# Reading a Minibinder Interface on a Periplasmic Heavy Metal Sensor

The target was a periplasmic heavy metal sensor from a Planctomycetaceae bacterium; the chain shown may be one domain of it.

Target sequence: MLCRNSLTTMLLVAIALLNGMSTNSFGADPQNSHSQRVRELLQERHDVLAQRVEMLNALSNEGVVSPIEVTKARNELFAAKLEMAESRDERIEVLRAQVANLKKIEEYYSILRERAVANMTDVLEAKSNRLRVEIELERALSKE

The site combined helical residues (Ser60, Asn61, Glu62, Pro67, Ile68, Tyr108, Ile111, Leu112 and Arg115) with loop residues (Gly63, Val64, Ser66 and Val117). It therefore offered greasy patches, exposed backbone and a positive charge.

The binder was a 64-residue minibinder with two helices. Helix 2 made most of the contacts, and helix 1 added a few around target Asn61.

Starting binder sequence: DLPKLLSLLAELASLNAAAAAVQRRRRRSGGGGDDDDDEEEEKALEDAIWKVQIEIHITRARMQ

Here is the predicted structure of the unmutated complex.
């Protein structure tokens, strides 16, 4: 009784999950006006984040903000680029850039901790963030 | 220490000016020609800028 219902439920859920994965593409096609609006909002968000990176970089070149603020802003921009990525190759390219950026953040906090200017929690957070994205990159590479 | 901070800010300004000059040369050449020398110089400047920016952060943190 429970096992039969459970197996049937699991099969239906698996089919629904597979259909849901397929309908994400189909959903974009049948709802043209909403799909177009999502693309517009994604582009606008990307452009705002890119402008923010440009402004923070200029301030960092003047010594007004720390380089960590610029690098964190770049991380947010990479996240926006991932949401806009349309192919596996594009996704991998962005993930590689994001990992490189997060490694710089990790190095930065490691230097600050060594000089007694930052604490270990900053280093551990930077390391955790880098590992999370590096795992995503390896998963994307393994799906070939 | 304020004298150290002012010296670092001056160095940062000099490095940024040098980097901008290299970037203008690379855009004009389209990345061809003598680009291995320009690419190496640009990377060296980026590394130097990064290091100076770190020292500025540390110096300001210690002045608080």
């Amino acid at each position: 009784m429970l096992c039969r219902n459970s197996l049937t439920t699991m099969l239906l859920v698996a089919i629904a999950l597979l259909n849901g994965m397929s309908t994400n593409s189909f959903g974009a096609d049948p709802q043209n006006s909403h799909s177009q609006r999502v693309r517009e909002l994604l582009q606008e968000r990307h452009d705002v984040l890119a402008q923010r990176v440009e402004m923070l970089n200029a301030l960092s070149n003047e010594g007004v903000v720390s380089p960590i603020e610029v690098t964190k802003a770049r991380n947010e921009l990479f996240a926006a680029k991932l949401e806009m990525a349309e192919s596996r190759d594009e996704r991998i390219e962005v993930l590689r850039a994001q990992v490189a950026n997060l490694k710089k953040i990790e190095e930065y906090y490691s230097i600050l901790r060594e000089r007694a200017v930052a604490n270990m929690t900053d280093v551990l957070e930077a390391k955790s963030n880098r590992l999370r994205v590096e795992i995503e990159l390896e998963r994307a590479l393994s799906k070939e | 220490d304020l004298p150290k901070l002012l010296s670092l800010l001056a160095e940062l300004a000099s490095l940024n000016a040098a980097a901008a000059a290299v970037q203008r040369r690379r855009r004009r050449s389209g990345g061809g020609g003598d680009d291995d020398d320009d690419e190496e110089e640009e990377k060296a400047l980026e590394d130097a800028i990064w290091k100076v920016q770190i020292e500025i952060h540390i110096t300001r943190a210690r002045m608080q």

Each mutant was compared with the baseline, the best design so far. Structures and changes in binding alike were computed, not measured.

## 1. Ile56Val

This substitution trimmed a helix 2 side chain that only grazed target Gly63.

Edited by Ile56Val, the binder was predicted to bind the target less strongly, so the baseline stayed unchanged. The model gave no trustworthy placement for Val56. So slight a contact does not explain the loss.

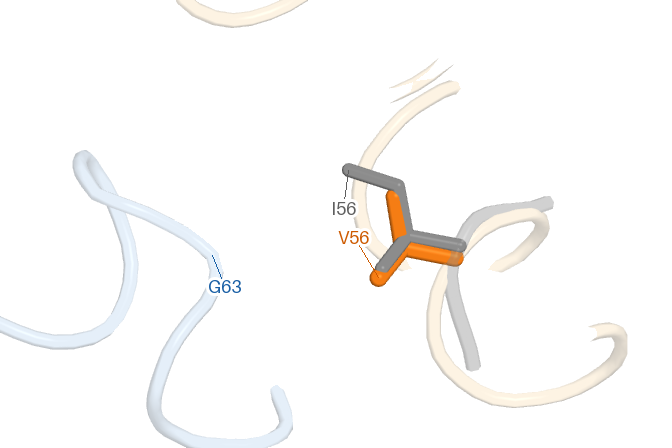
Close-up of Ile56Val beside target Gly63, with the old side chain in gray, the new one in orange and the target in blue. Dashes in these pictures mark polar contacts in a single prediction; the description keeps to bonds found in a majority of the models.

## 2. Leu12Phe, Glu55Pro and Ile58Val

Three substitutions came together. Leu12, on helix 1, packed against target Asn61. On helix 2, Glu55 formed a salt bridge with target Arg115, and Ile58 packed against target Leu112, Arg115 and Val117.

Engineered into the baseline, the trio was predicted to loosen binding, and it was dropped. None of the new side chains could be placed reliably. Proline tends to disrupt helices and carries no charge for Arg115, which may have contributed, but the three effects cannot be separated.

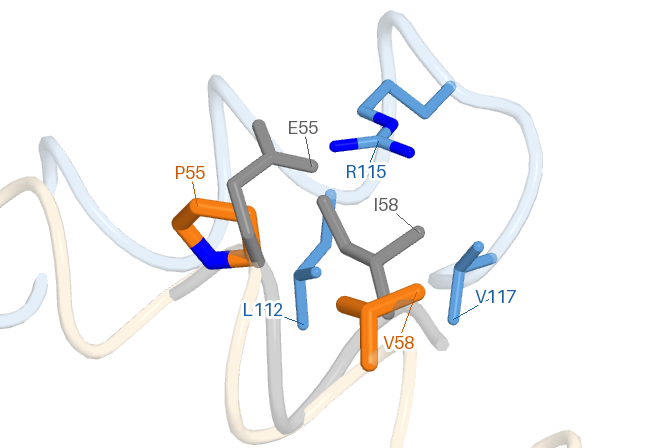
Close-up of Ile58Val and Glu55Pro, with target Leu112, Arg115 and Val117 drawn.

## 3. Glu55Tyr

Here Glu55, the salt-bridge partner of target Arg115, was changed alone.

It was through Glu55Tyr that the binder was modified, and its predicted affinity for the target fell. The baseline kept Glu55. Tyr55 had no dependable modelled position, but tyrosine lacks the negative charge that glutamate offered Arg115, a likely reason for the loss.

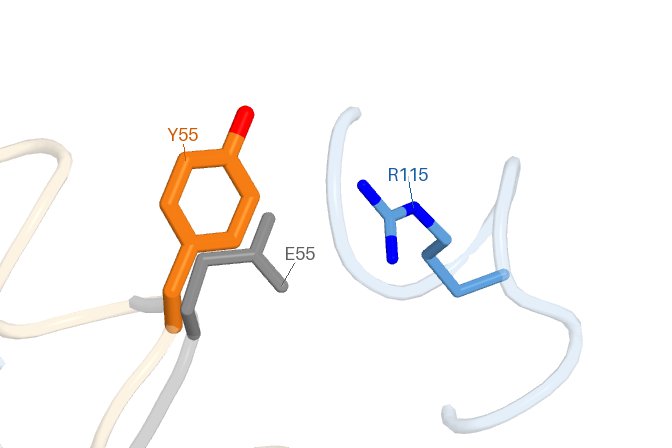
Close-up of Glu55Tyr, with target Arg115 drawn.

## 4. Leu9Tyr

Leu9, on helix 1, made only light contact with target Glu62 and Gly63. The substitution brought in a larger, aromatic side chain with a hydroxyl group.

Mutant: Leu9Tyr; predicted classification: affinity-reducing. Leu9 was retained. The new contacts could not be read with confidence; tyrosine's extra bulk may have been hard to accommodate.

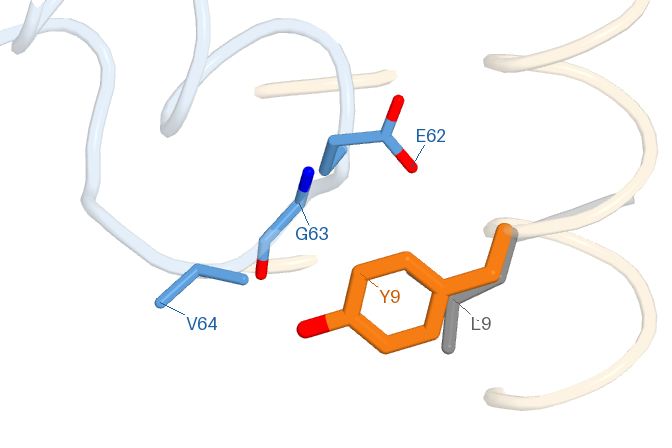
Close-up of Leu9Tyr laid onto the earlier design's pose, with target Glu62, Gly63 and Val64 drawn.

## 5. Glu55His

Position 55 was changed again, with histidine replacing the glutamate that paired with target Arg115.

The predicted consequence of Glu55His was weakened binding, and the baseline was not updated. His55 was not placed confidently. Histidine is neutral or positively charged, so it could not replace the attraction between glutamate and arginine.

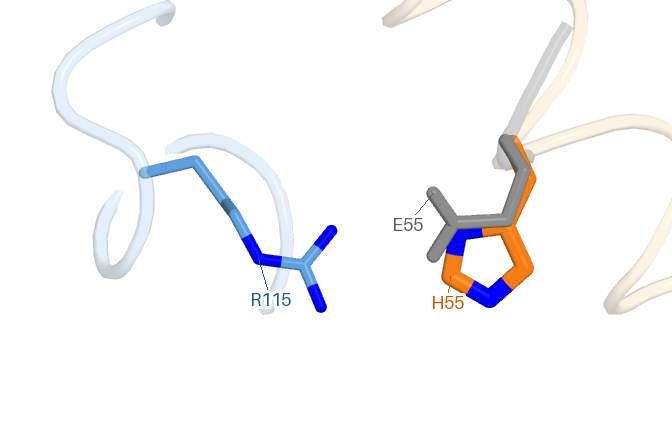
Close-up of Glu55His, with target Arg115 drawn.

## 6. Trp50Leu

Trp50, on helix 2, packed against target Pro67, Lys104 and Tyr108. Leucine is smaller and not aromatic, but still hydrophobic.

Computed against the baseline, Trp50Leu was positive for binding, and it was carried forward. Leu50 kept Pro67 and Tyr108 but gave up Lys104. Binder His57 also lost its hydrogen bond to Tyr108 and its packing there. The contact list alone does not explain the gain; a compact aliphatic side chain may simply have suited this patch better.

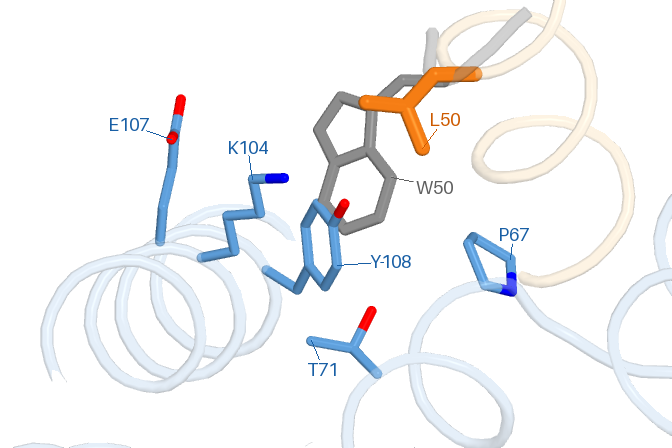
Close-up of Trp50Leu, with target Pro67, Thr71, Lys104, Glu107 and Tyr108 drawn.

## 7. Leu12Met and Gln53Asn

Leu12 packed on target Asn61. Gln53, on helix 2, hydrogen-bonded to target Ser60 and to its backbone, and packed on Pro67.

If edited by this pair, the binder was predicted to bind far less strongly, so both substitutions were discarded. Neither new side chain had a reliable pose. Asparagine has glutamine's amide on a shorter arm, so it may not have reached Ser60, though Leu12Met could share the blame.

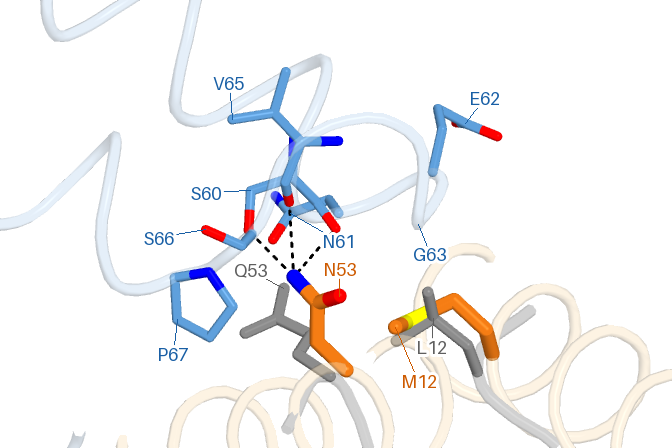
Close-up of Gln53Asn and Leu12Met, with target Ser60, Asn61, Glu62, Gly63, Val65, Ser66 and Pro67 drawn.

## 8. Arg62Ser

Near the end of helix 2, the Arg62 side chain hydrogen-bonded to the backbone of target Arg115, although the two arginines also placed like charges close together.

Engineered into the baseline, Arg62Ser was predicted to loosen binding severely. Arg62 stayed. Ser62 could not be positioned with confidence, but serine is much shorter and probably could not replace the backbone bond. Relieving the like-charge contact evidently did not compensate.

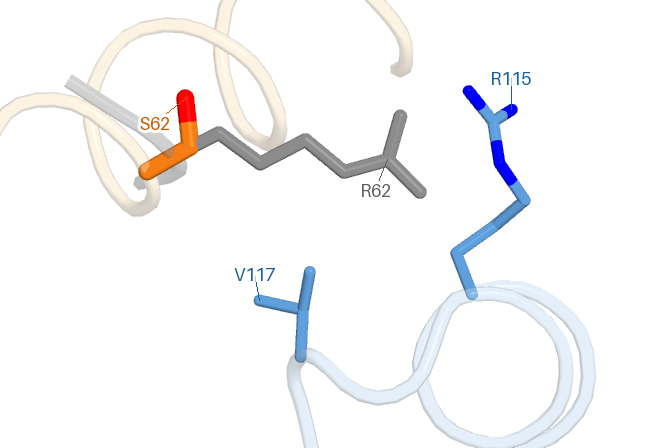
Close-up of Arg62Ser, with target Arg115 and Val117 drawn.

## 9. Leu50Gln and Ala61Arg

Leu50 packed on target Pro67 and Tyr108, while Ala61, on helix 2, packed on target Val117.

It was through this pair that the binder was modified, and its predicted affinity fell. Neither change was kept. Gln50 retained only a faint touch on Tyr108. Arg61 still packed on Val117 and gained a hydrogen bond to its backbone. Putting a polar group on a greasy patch probably cost more than that bond returned, though the pair was not separated.

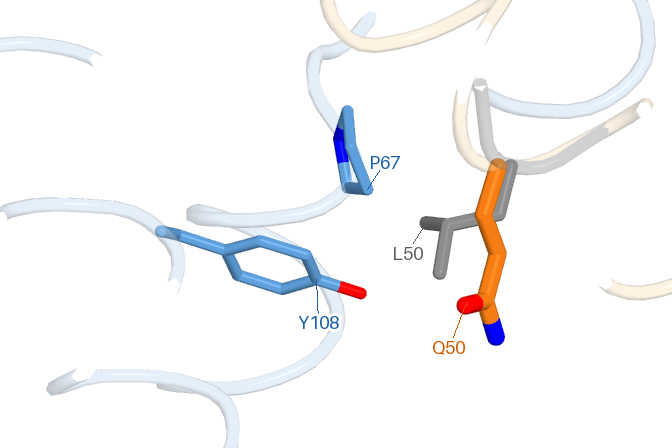
Close-up of Leu50Gln, with target Pro67 and Tyr108 drawn.

## 10. Ala21Glu and His57Leu

Ala21, on helix 1, had no steady target contact. His57, on helix 2, now packed on target Ser66 and Leu112.

Mutant: Ala21Glu with His57Leu; predicted classification: affinity-enhancing. Both entered the baseline. Glu21 still touched nothing on the target, whereas Leu57 kept its two contacts and added Ile68. A hydrophobic side chain suits Ile68 and Leu112, which may account for the gain, but Ala21Glu was not tested apart.

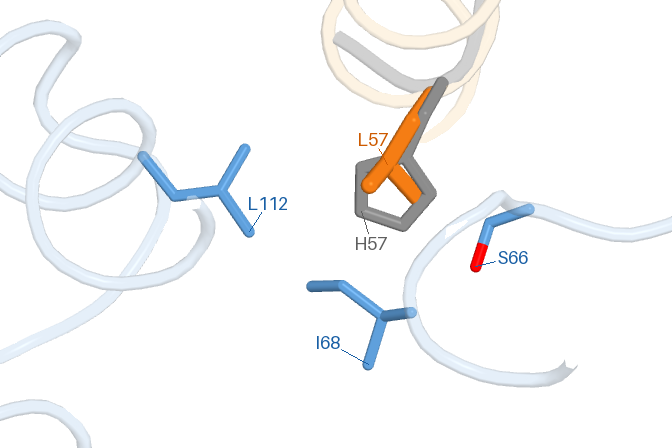
Close-up of His57Leu, with target Ser66, Ile68 and Leu112 drawn.

## 11. Asn16Val

Asn16, on helix 1, packed on target Asn61 and hydrogen-bonded to its backbone. Valine could do only the former.

The predicted consequence of Asn16Val was strengthened binding, and Val16 joined the baseline. It still packed on Asn61. Elsewhere, binder Gln53 gained packing on Ser60 while Leu57 lost Ile68. Possibly the hydrogen bond had not repaid the cost of burying a polar amide; the contacts do not settle it.

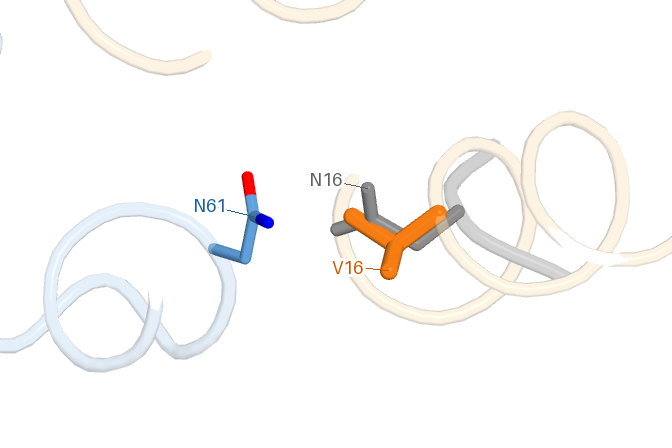
Close-up of Asn16Val, with target Asn61 drawn.

## 12. Arg26Met

Arg26, on helix 1, had no steady contact with the target.

Computed against the baseline, Arg26Met was flat for binding, and Arg26 remained. Met26 also made no steady contact, although binder Leu57 regained packing on target Ile68. Distance from the target fits the small effect, even though a positive charge was removed.

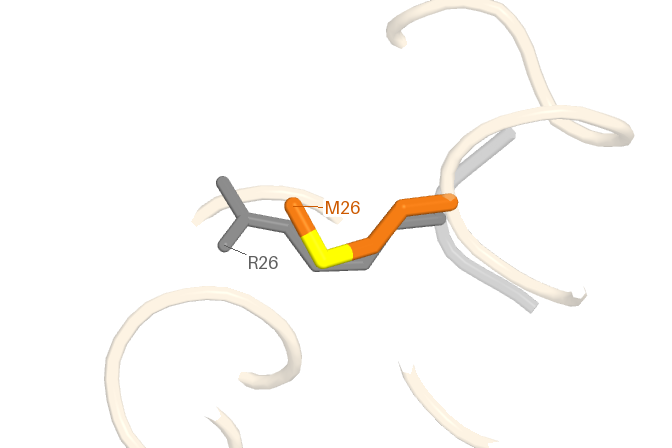
Close-up of Arg26Met, where no target residue is close enough to be drawn.

## 13. Arg60His

The Arg60 side chain, on helix 2, hydrogen-bonded to the backbone of target Gly63.

If edited by Arg60His, the binder was predicted to bind far less strongly, so Arg60 was kept. His60 made no steady target contact. Histidine is shorter than arginine and probably could not reach the Gly63 backbone.

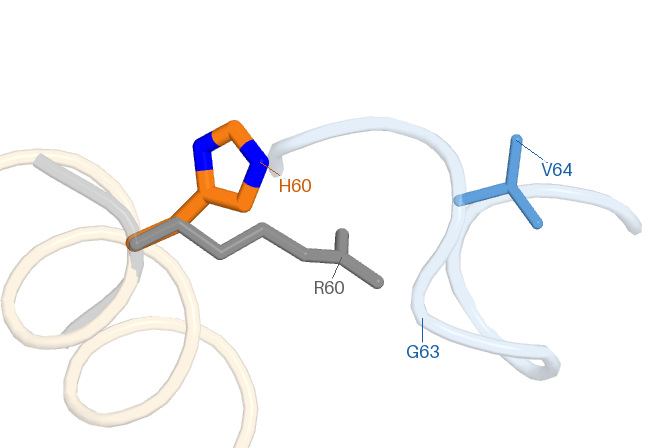
Close-up of Arg60His, with target Gly63 and Val64 drawn.

## 14. Glu40Ala and Asp47Glu

Both residues belonged to helix 2, and neither had a steady target contact. One substitution removed a negative charge; the other preserved one.

Engineered into the baseline, the pair was predicted to preserve binding, and the baseline was left alone. Ala40 and Glu47 likewise made no steady contact, consistent with positions that faced little of the target.

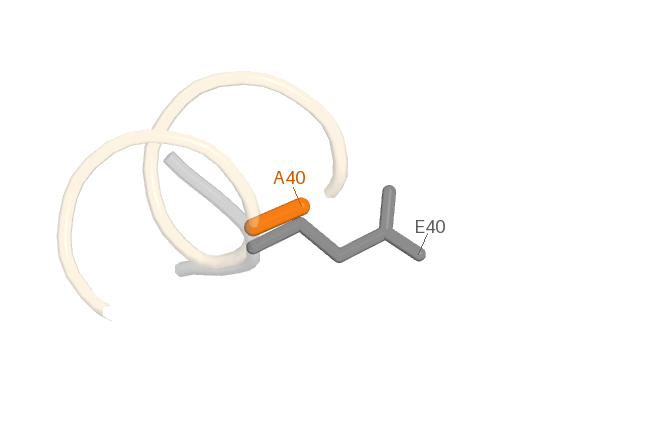
Close-up of Glu40Ala, where no target residue is close enough to be drawn.

## 15. Lys4Leu, Arg60Lys and Ala61Ile

Lys4, on helix 1, placed a like charge near target Arg115. Arg60 bonded to the Gly63 backbone, and Ala61 packed on target Val117.

It was through these three substitutions that the binder was modified, and its predicted affinity rose. All were carried forward. Leu4 made no steady contact, Lys60 kept the Gly63 bond, and Ile61 still packed on Val117, where binder Arg62 now packed too. Less repulsion and a larger hydrophobic side chain may both have helped, but the shares are unknown.

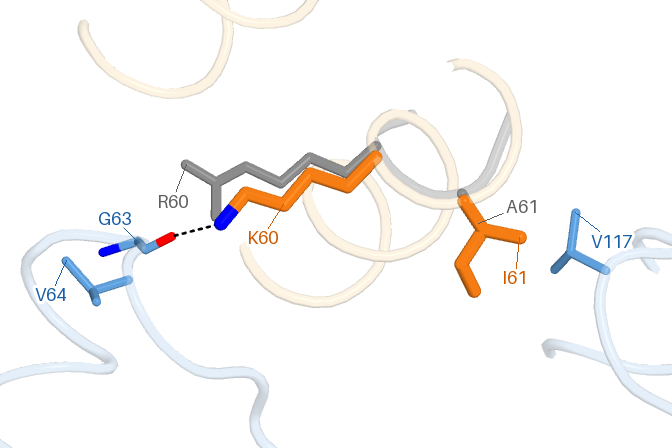
Close-up of Arg60Lys and Ala61Ile, with target Gly63, Val64 and Val117 drawn.

## 16. Gln53Met

Gln53 hydrogen-bonded to target Ser60 and its backbone, and packed on Ser60 and Pro67.

Mutant: Gln53Met; predicted classification: strongly affinity-reducing. Gln53 stayed. No firm pose emerged for Met53. Methionine is similar in length but lacks the amide, so losing the polar bonds to Ser60 is the likely cause.

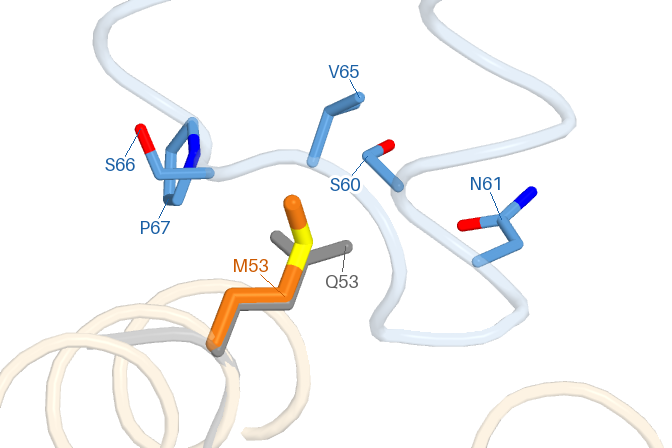
Close-up of Gln53Met laid onto the earlier design's pose, with target Ser60, Asn61, Val65, Ser66 and Pro67 drawn.

## 17. Ile58Gln

Ile58 packed on target Leu112, Arg115 and Val117.

The predicted consequence of Ile58Gln was greatly weakened binding, and the baseline kept isoleucine. Gln58 had no pose worth interpreting. A polar amide is a poor match for Leu112 and Val117, which probably explains the loss.

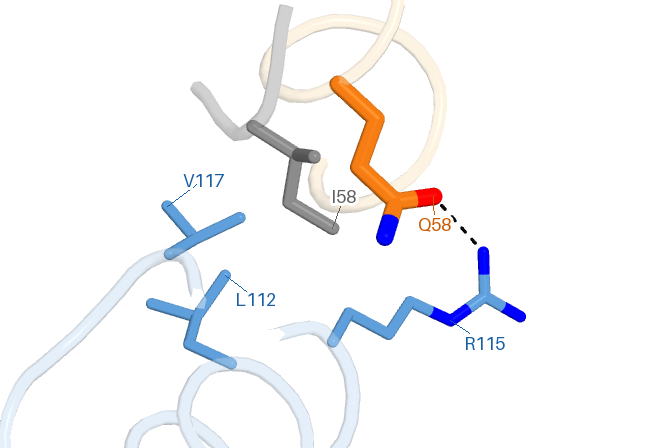
Close-up of Ile58Gln, with target Leu112, Arg115 and Val117 drawn.

## 18. Ile54Leu, Ile58Leu and Arg62Gln

Ile54, on helix 2, packed on target Tyr108 and Ile111, and Ile58 on Leu112, Arg115 and Val117. Arg62 packed on Val117 and bonded to the Arg115 backbone, despite the nearby like charge.

Computed against the baseline, the trio was strongly negative for binding and was rejected. Leu54 shifted to Pro67, Leu58 kept all its contacts, and Gln62 lost steady contact. The missing Arg62 bond may have mattered most, but the trio does not isolate it.

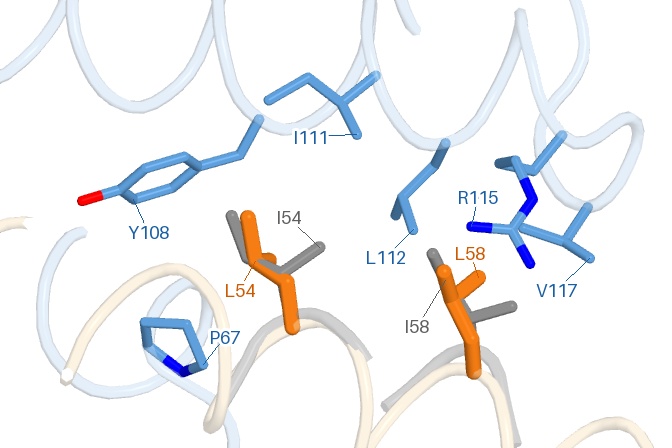
Close-up of Ile58Leu and Ile54Leu, with target Pro67, Tyr108, Ile111, Leu112, Arg115 and Val117 drawn.

## 19. Leu50Asn and Lys60His

Leu50 packed on target Pro67 and Tyr108, and Lys60 hydrogen-bonded to the Gly63 backbone.

If edited by this pair, the binder was predicted to bind far less strongly, so neither substitution was retained. Asn50 gained a hydrogen bond to Tyr108 but lost Pro67. His60 made no steady contact, and binder Ile54 exchanged Ile111 for Pro67. Losing both the greasy packing and the Gly63 bond may explain the drop, in unknown proportion.

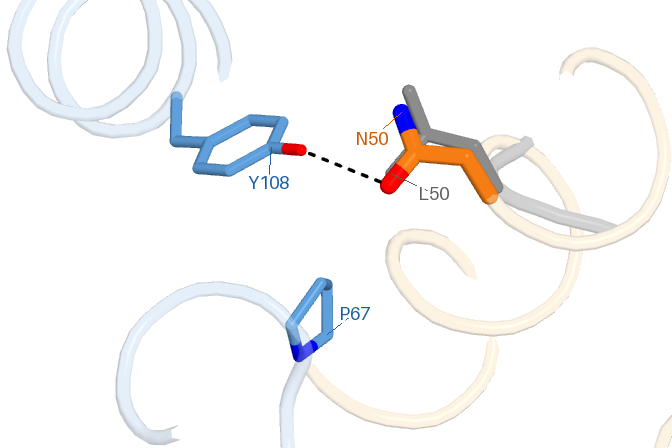
Close-up of Leu50Asn, with target Pro67 and Tyr108 drawn.

## The best design

The best design was the baseline after mutant 15. It carried Lys4Leu, Asn16Val, Ala21Glu, Trp50Leu, His57Leu, Arg60Lys and Ala61Ile, and was predicted to bind far more strongly than the start.

Best binder sequence: DLPLLLSLLAELASLVAAAAEVQRRRRRSGGGGDDDDDEEEEKALEDAILKVQIEILITKIRMQ

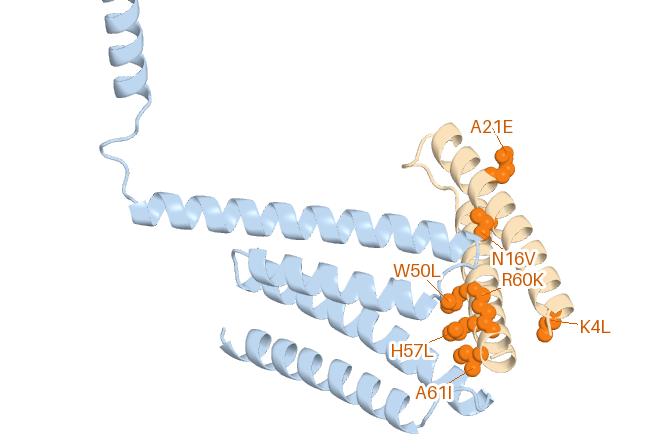
The whole final complex, with the target in pale blue, the binder in pale orange and the side chains that differ from the start as orange spheres.

## What this target wants from a binder

The predictions favored a second helix that alternated greasy packing with a few well-placed polar groups.

At position 50, leucine was favored over tryptophan against Pro67 and Tyr108; glutamine and asparagine fared worse, though each came with another change. Position 58 called for a hydrophobic side chain against Leu112 and Val117, since glutamine alone was very costly. Ile54 served Tyr108 and Ile111. Leucine at 57 and isoleucine at 61 appeared in improved mutants, but neither was tested alone.

The polar positions were demanding. Position 53 favored glutamine for Ser60, position 55 glutamate for Arg115, and position 62 arginine for the Arg115 backbone. Position 60 favored a long basic side chain, arginine or lysine, to reach the Gly63 backbone; histidine failed there alone and in a pair.

On helix 1, valine at 16 was favored over asparagine, and leucine remained at 9 and 12. The evidence at 12 came only from combined substitutions.

The predictions advised against removing the negative charge at 55, shortening the polar arms at 60 and 62, or placing polar groups in the greasy patches. Changes at 26, and at 40 and 47 together, mattered little, so such positions away from the target offered freedom rather than affinity.